# Minibinder mutants against a dihydrofolate reductase-like protein

The target is dihydrofolate reductase-like isoform X1 from *Lineus longissimus*.

Target sequence: MEGIIQPFSVMVAVCRNRGIGYKGELPWPHFKSDYEYLTATVNRCQPGKQNAIICGRHTWFDTGDGKNNTARYNIVISKTLSSYFSSQAPEGSNYLVPSLHDALVHASNLDYIENIWIFGGEGVYEGAIKHPMCQKIYITRIEADFEADRFFPEFENDYELTDDPAGVLTQVERGVTVKFEVYQRKQKQLL

Starting binder: MLRPEDVDETSARLVVAFMQSLYRAHLARGGNRASFDRALRARYRSNGVDPALIDQLFDRFDALQ

Computed backbone of the complex, before any changes:
């Protein structure tokens, strides 16, 4: 059943130039603080619920612990793979869809999905932040310069940093400042 | 037709993760490995997946068991 698309959030890490990727990988070496923040945040939901993770196929990462990571329901965008391999996945699963719209509709129609999270890549982020139901951007700032060939789009015209007391955290790892910020969509006045 | 050369490493791993999820559901409904193999191979062939690619995906799937 086509349903109303539910509010959703974006999760992203960027280096100083808003870089998100380089030659198919992250621009920076592994930062444990970023990984731990990401996993704790996107896995937080009520018992008996799951969170949906929407991403392009090149951003998909296999946790290797599908049973231990029962909080996640992965929805992967690929027009090609979905046309050949698409099937409803039962639990702790991966699901293939041809577009961001289809991913959002699918996630929004599942009553056991509490939160919808958008991961990359670049094209998925561009579509997501323009979508009227994108409410928040969770952005990790890796405050250093790294080469990048994929970028997170400019967003501050439509989103503002929140006052959430738990929404701004800073850690230092290997001499690099890692800063966790949350932006929310600026309110628009209705008629 | 989707051939082995049309699928990169990440895509193959993703499809195998899908296959693992489908297999767990198949077992939960009282199925077994043989009936899973038969049904899924037939489905993928019907969808236009090259038998060589299907074999490679099942080889990967079995290696993870």
């Amino acid at each position: 059943m086509e349903g109303i698309i539910q509010p959703f959030s974006v999760m992203v890490a960027v280096c100083r130039n808003r870089g998100i990727g380089y030659k198919g990988e992250l621009p920076w070496p592994h930062f444990k603080s970023d990984y731990e923040y990401l996993t704790a945040t996107v896995n937080r939901c009520q018992p008996g619920k799951q969170n949906a993770i929407i991403c392009g196929r090149h951003t998909w990462f296999d946790t290797g612990d599908g049973k231990n990571n029962t909080a996640r329901y992965n929805i992967v965008i690929s027009k090609t793979l979905s046309s050949y391999f698409s099937s409803q996945a039962p639990e702790g699963s991966n699901y293939l869809v041809p577009s961001l719209h289809d991913a959002l509709v699918h996630a929004s129609n599942l009553d056991y999905i509490e939160n919808i999270w958008i991961f990359g890549g670049e094209g998925v982020y561009e579509g997501a932040i323009k979508h009227p139901m994108c409410q928040k951007i969770y952005i990790t700032r890796i405050e250093a310069d790294f080469e990048a060939d994929r970028f997170f789009p400019e967003f501050e015209n439509d989103y503002e940093l929140t006052d959430d007391p738990a929404g701004v955290l800073t850690q230092v790892e290997r001499g690099v400042t890692v800063k966790f910020e949350v932006y929310q969509r600026k309110q628009k006045q209705l008629l | 037709m989707l051939r082995p050369e049309d699928v990169d490493e990440t895509s193959a791993r993703l499809v195998v993760a899908f296959m693992q999820s489908l297999y767990r559901a198949h077992l939960a409904r009282g199925g077994n490995r043989a009936s899973f193999d038969r049904a899924l191979r037939a489905r993928y062939r019907s969808n236009g997946v090259d038998p060589a690619l299907i074999d490679q995906l099942f080889d990967r799937f079995d290696a993870l068991q």

However plausible they look, all structures and binding effects here are computed, not measured.

## The binder's N-terminal loop and helix 1

Applied to the starting binder, our first parent, phenylalanine in place of both Leu2 and Leu22 is predicted to be binding-neutral. In the N-terminal loop, Phe2 keeps leucine's contacts with target Tyr84 and Phe85 and adds Thr80 and Leu81. In helix 1, Leu22 rests on target Ser87, which Phe22 only grazes. Neither replacement is kept.

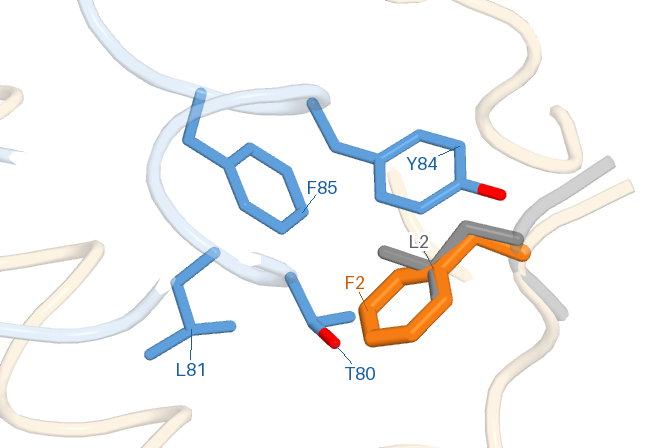
Phenylalanine (orange) in place of binder Leu2 (gray), with target Thr80, Leu81, Tyr84 and Phe85 (blue). Here and below, any dashes link polar atoms that lie close in one sampled model; only those that persist from model to model count as bonds in the text.

Glutamate in place of Leu2, with tyrosine in place of Phe18, makes the modelled binder far less sticky. Glu2 has no lasting contact, plausibly because a carboxylate suits the target's aromatic pair poorly. In helix 1, Tyr18 trades target Asn94 for a wider patch and a hydrogen bond to the Ser87 backbone. Either replacement could be responsible.

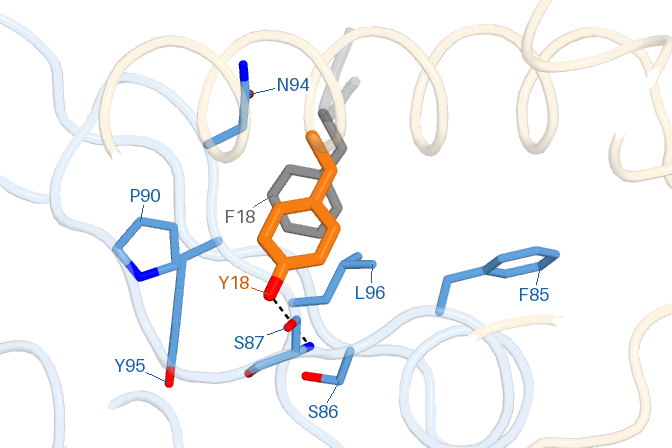
Tyrosine in place of binder Phe18, with target Phe85, Ser87, Asn94 and Leu96.

With lysine in place of Leu2 and asparagine in place of Asp8, predicted binding deteriorates sharply. Lys2 holds target Tyr84 but loses Phe85, and Asn8 gives up the loop aspartate's faint contact with target Arg57 and His58. Lost nonpolar packing and a lost negative charge near arginine are both possible causes.

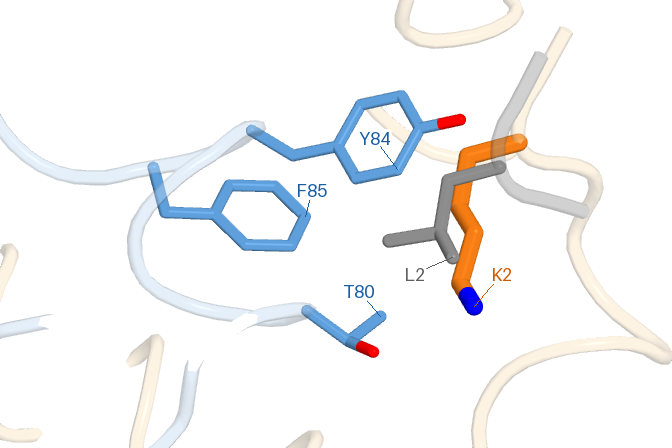
Lysine in place of binder Leu2, with target Thr80, Tyr84 and Phe85.

## Target Tyr84 and the stretch from Gly92 to Asn94

The mutant with serine in place of Arg43 and lysine in place of Val49 badly underperforms the parent in the predictions. Arg43, in helix 2, only brushes target Ser87, while Val49, in the following loop, sits against target Tyr84 and Phe85. The mutant has no reliably modelled binding position, so its contacts cannot be read.

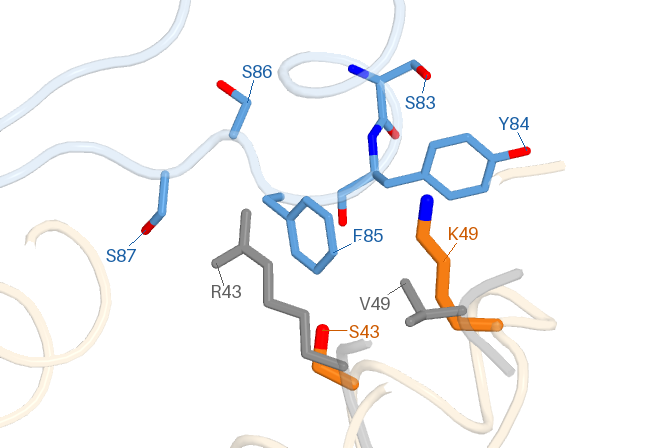
Lysine in place of binder Val49 and serine in place of Arg43, overlaid on the parent's pose beside target Ser83 through Ser87.

Glutamine in place of both Asp8 and Ser21 is computed to be roughly neutral. Gln8 hydrogen-bonds to target His58. Where Ser21 of helix 1 hardly reaches the target, Gln21 touches its Gly92 and hydrogen-bonds to the Ser93 and Asn94 backbone and the Asn94 side chain. These extra bonds bring no net gain, and the parent stays.

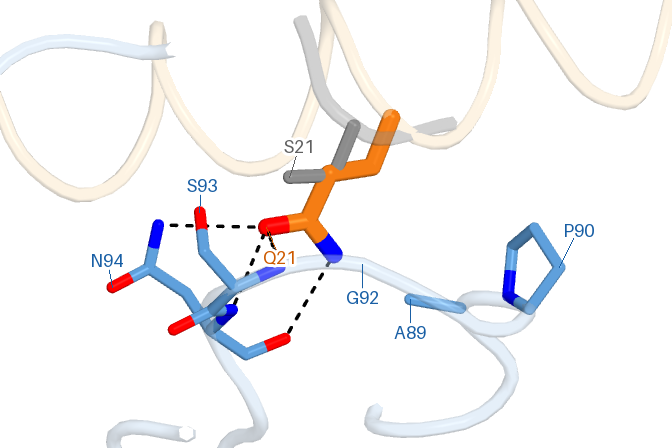
Glutamine in place of binder Ser21, with target Gly92, Ser93 and Asn94.

Phenylalanine in place of Val49 leaves the binder much less sticky in the model. Valine's packing against target Tyr84 and Phe85 gives way to an uncertain pose. Both side chains are hydrophobic, so I suspect the ring is too bulky here.

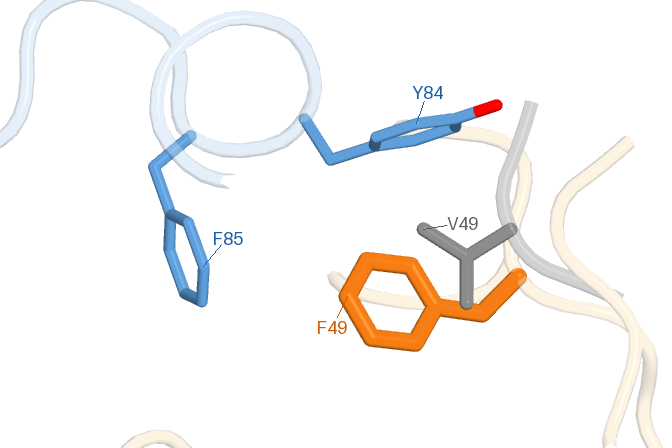
Phenylalanine in place of binder Val49, with target Tyr84 and Phe85.

For aspartate in place of Ser21, the takeaway is that predicted binding improves. Serine's glancing contact becomes packing on target Gly92 and hydrogen bonds to the Ser93 and Asn94 backbone. Glutamine reaches that backbone too, so aspartate's advantage may lie in its charge or shorter, less flexible side chain, though the glutamine mutant also changes position 8. The Asp21 mutant becomes the parent.

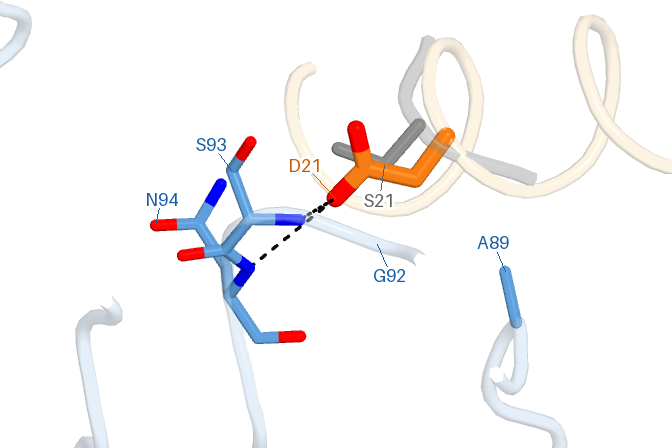
Aspartate in place of binder Ser21, with target Gly92, Ser93 and Asn94.

## Helix 1 beside target Arg57 and Leu81

Valine in place of Ser11, with phenylalanine in place of Arg13, falls short of the parent in the calculations. Val11 keeps serine's contact with target Leu81 and adds Arg57, while Phe13 only skims target Trp60, as arginine does. The contacts do not explain the drop.

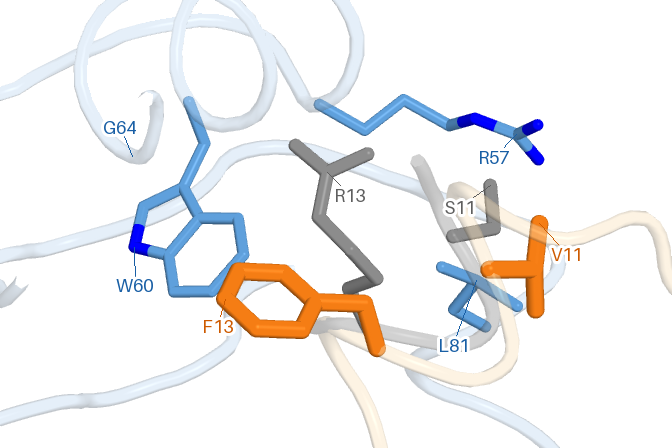
Valine in place of binder Ser11 and phenylalanine in place of Arg13, with target Arg57, Trp60 and Leu81.

Aspartate in place of Ser11, together with serine in place of Asp21, is predicted to disfavor binding. Asp11 stays against target Leu81, and both it and binder Asp8 form salt bridges to target Arg57. Ser21, however, loses the backbone hydrogen bonds. Undoing the earlier gain may explain the result, and the salt bridges apparently do not make up for it.

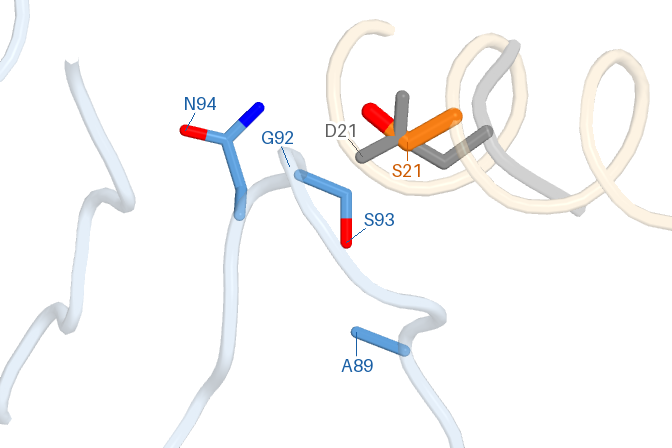
Serine in place of binder Asp21, with target Gly92, Ser93 and Asn94.

Tryptophan in place of Ser11 renders the modelled binder far less sticky. The indole reaches target Arg57 and Thr80 as well as Leu81, and binder Asp8 gains a salt bridge to Arg57. Since contacts only increase, my guess is crowding, which would fit the setbacks with the other residues larger than serine.

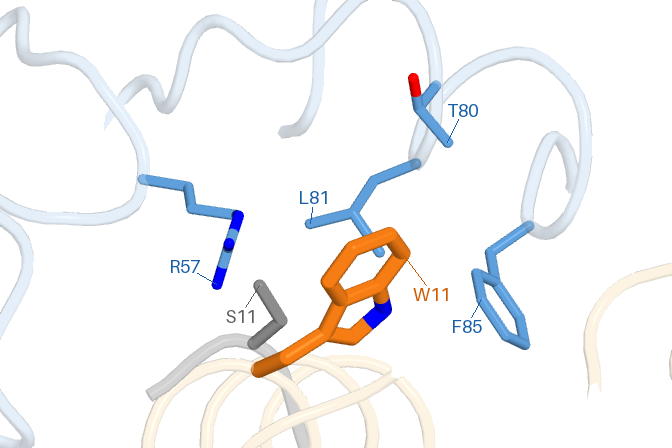
Tryptophan in place of binder Ser11, with target Arg57, Thr80 and Leu81.

## Around target Tyr84 and Phe85

With serine in place of Arg43 and arginine in place of Tyr44, computed binding deteriorates greatly. Neither residue at 43 holds a steady contact. Arg44 still lies on target Phe85 and hydrogen-bonds to the Tyr84 backbone, but binder Asn47 loses its own bond there, along with its packing. Losing tyrosine's ring and disturbing this helix 2 neighbor could both matter.

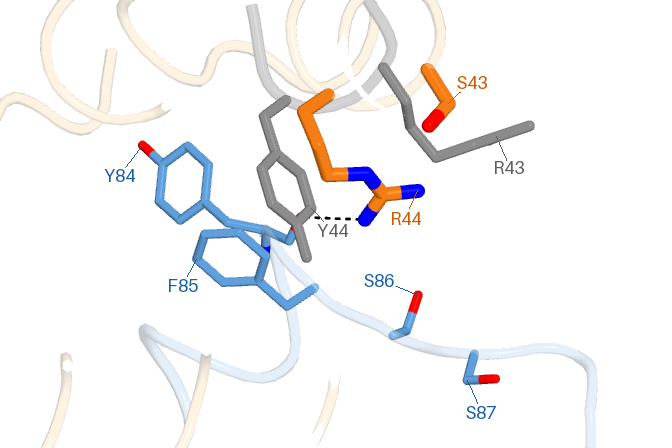
Arginine in place of binder Tyr44 and serine in place of Arg43, with target Tyr84 through Ser87.

Alanine in place of Val15 gives a mutant predicted to underperform the parent. Both residues touch target Phe85 from helix 1, but a lone methyl group probably covers the ring less fully than valine does.

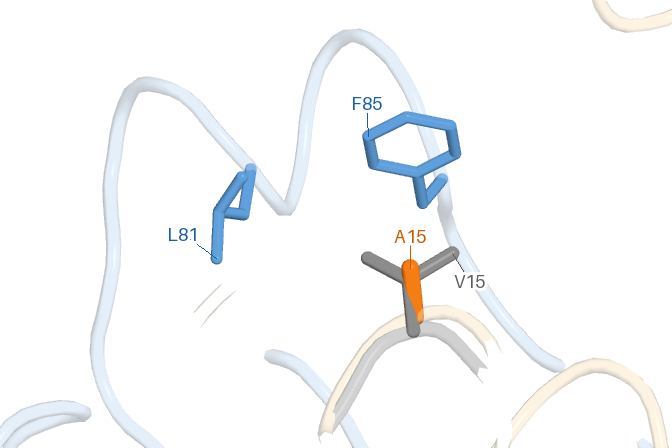
Alanine in place of binder Val15, with target Leu81 and Phe85.

Applied together, valine in place of Leu2 and glutamine in place of Asn47 disfavor binding in the model. The shorter Val2 keeps target Tyr84 but loses Phe85. The longer Gln47 still leans on Tyr84, but hydrogen-bonds to target Ser86 instead of the Tyr84 backbone. Both replacements keep their chemical class, which suggests reach matters at one position or both.

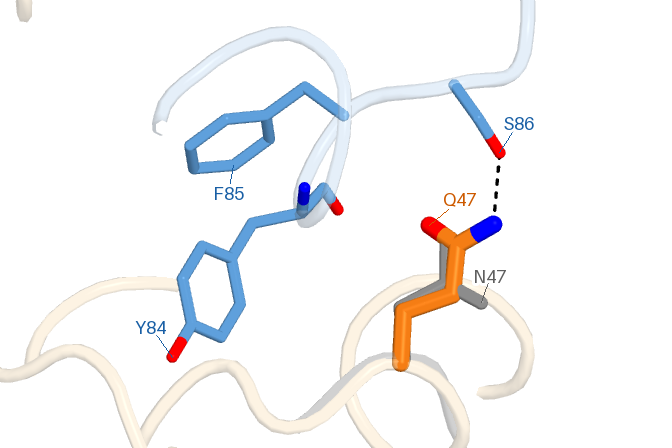
Glutamine in place of binder Asn47, with target Tyr84, Phe85 and Ser86.

Proline in place of Val15, plus serine in place of Tyr44, is expected to make the binder much less sticky. Both original residues contact target Phe85, and the mutant finds no dependable pose. Proline may disrupt helix 1, and serine offers little of tyrosine's surface, but these effects cannot be separated.

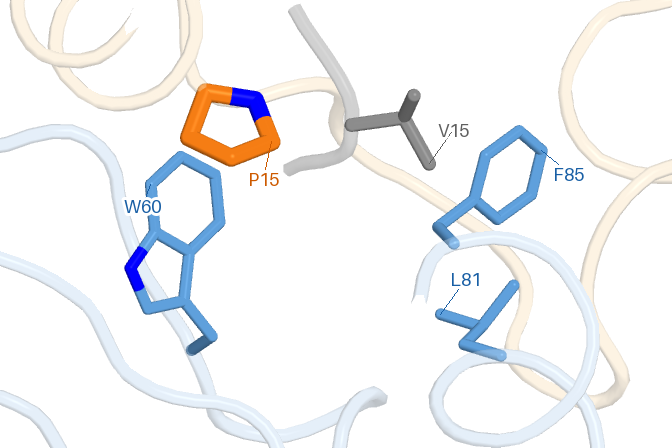
Proline in place of binder Val15, overlaid on the parent's pose beside target Trp60, Leu81 and Phe85.

For lysine in place of Val49 on its own, predicted binding deteriorates steeply. Lys49 keeps target Tyr84 and hydrogen-bonds to the Ser83 backbone, but loses Phe85. The whole binder shifts, pulling its Leu2 off target Phe85, Ser11 off Leu81 and Leu14 off Trp60. This replacement could account for the earlier result with Ser43 and Lys49. Given the phenylalanine result too, the site seems to need something compact and nonpolar.

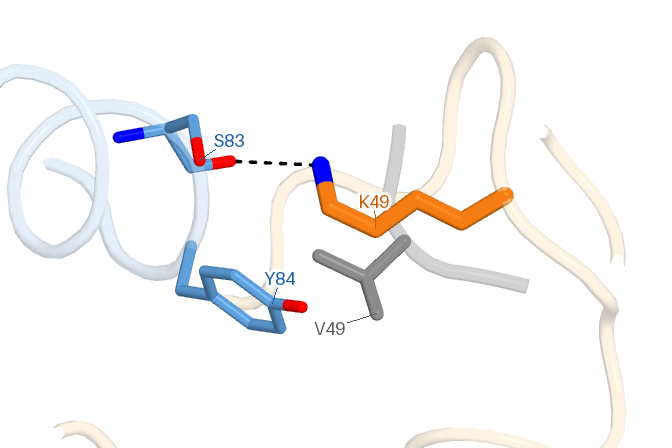
Lysine in place of binder Val49 beside target Ser83 and Tyr84, with the parent overlaid on the mutant's pose.

Serine in place of Asp21, combined with aspartate in place of Asn47, trails the parent in the predictions. Ser21 again gives up the bonds to the target's Ser93 and Asn94 backbone. Asp47 hardly touches target Tyr84 and loses the backbone bond, perhaps because it lacks asparagine's amide donor. The reversion at 21 blurs how much Asp47 costs.

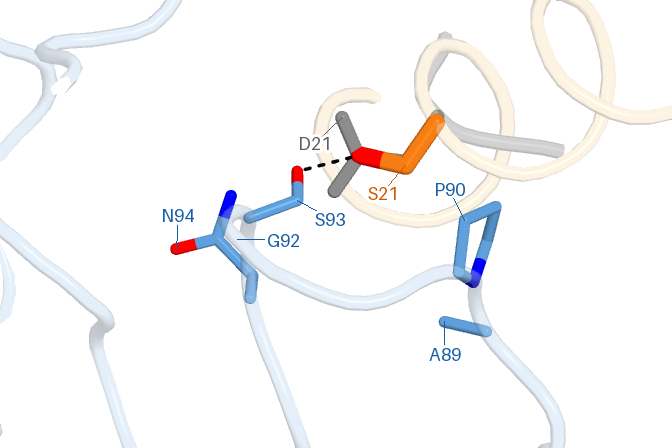
Serine in place of binder Asp21, with target Pro90, Gly92, Ser93 and Asn94.

## Target Leu96 and the binder's N-terminus

Leucine in place of Phe18, with isoleucine in place of Arg24, is predicted to favor binding. Leu18 keeps target Asn94 and Leu96 while releasing Tyr95, and binder Leu14 gains contact with Asn94. Neither residue at 24 has a stable target contact. The smaller leucine may let helix 1 sit better against the target's strand, but an indirect effect of Ile24 is possible. Both replacements carry into the new parent.

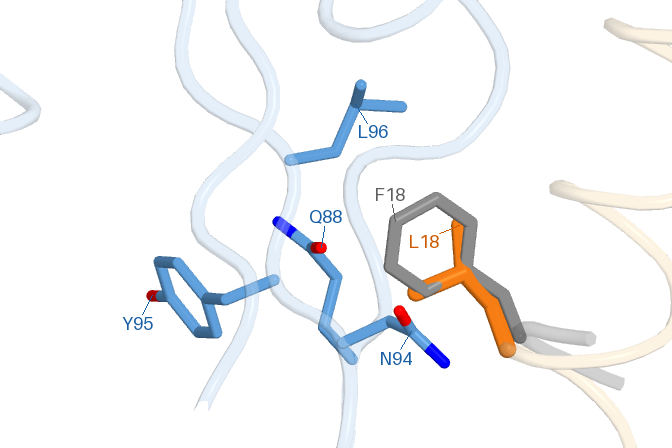
Leucine in place of binder Phe18, with target Asn94, Tyr95 and Leu96.

Phenylalanine in place of Leu2, now alone, leaves the modelled binder about as sticky as its parent. The ring again adds target Thr80 and Leu81 to Tyr84 and Phe85, and binder Asn47 gains a hydrogen bond to target Ser86. Leucine apparently covers what matters already, so it stays.

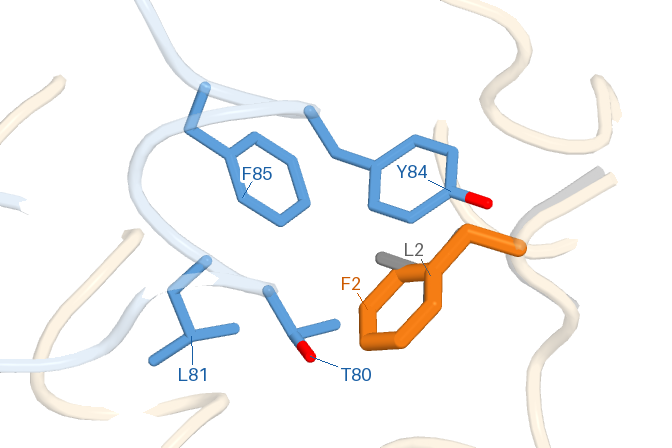
Phenylalanine in place of binder Leu2, with target Thr80, Leu81, Tyr84 and Phe85.

## What the target wants

The best design overall carries Leu18, Asp21 and Ile24. It is predicted to bind far better than the starting binder, with a confidently modelled interface.

Final binder: MLRPEDVDETSARLVVALMQDLYIAHLARGGNRASFDRALRARYRSNGVDPALIDQLFDRFDALQ

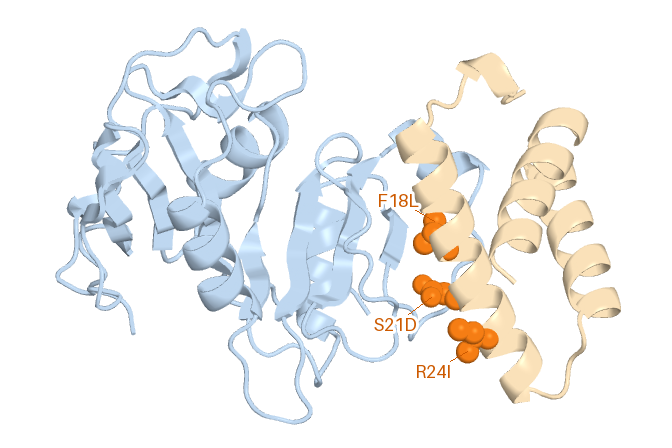
The final complex, with the target pale blue, the binder pale orange and side chains that differ from the start as orange spheres.

The predictions favor close-fitting, largely nonpolar cover for target Tyr84 and Phe85, supplied by binder Leu2, Val15, Tyr44, Val49 and Leu57. Position 2 accepts leucine or phenylalanine, while 15 and 49 do best with valine among the residues tried. Binder Asn47 adds a hydrogen bond to the target's Tyr84 backbone.

Along helix 1, they favor a small serine at 11 against target Leu81 and aspartate at 21 for the target's Ser93 and Asn94 backbone. Leucine at 18, tested only alongside Ile24, lies on target Asn94 and Leu96. Binder Leu14, never varied, covers target Trp60, Val76 and Asn94, and binder Arg13 rests on Trp60 while forming a salt bridge to target Asp62.

The clearest things to avoid are tryptophan at 11, phenylalanine or lysine at 49, and alanine at 15. Charged or shorter residues at 2, and replacements at 44 or 47, also look unfavorable, though that evidence comes from double mutants. Extra contacts alone are a poor guide, since several mutants gain them with no predicted benefit.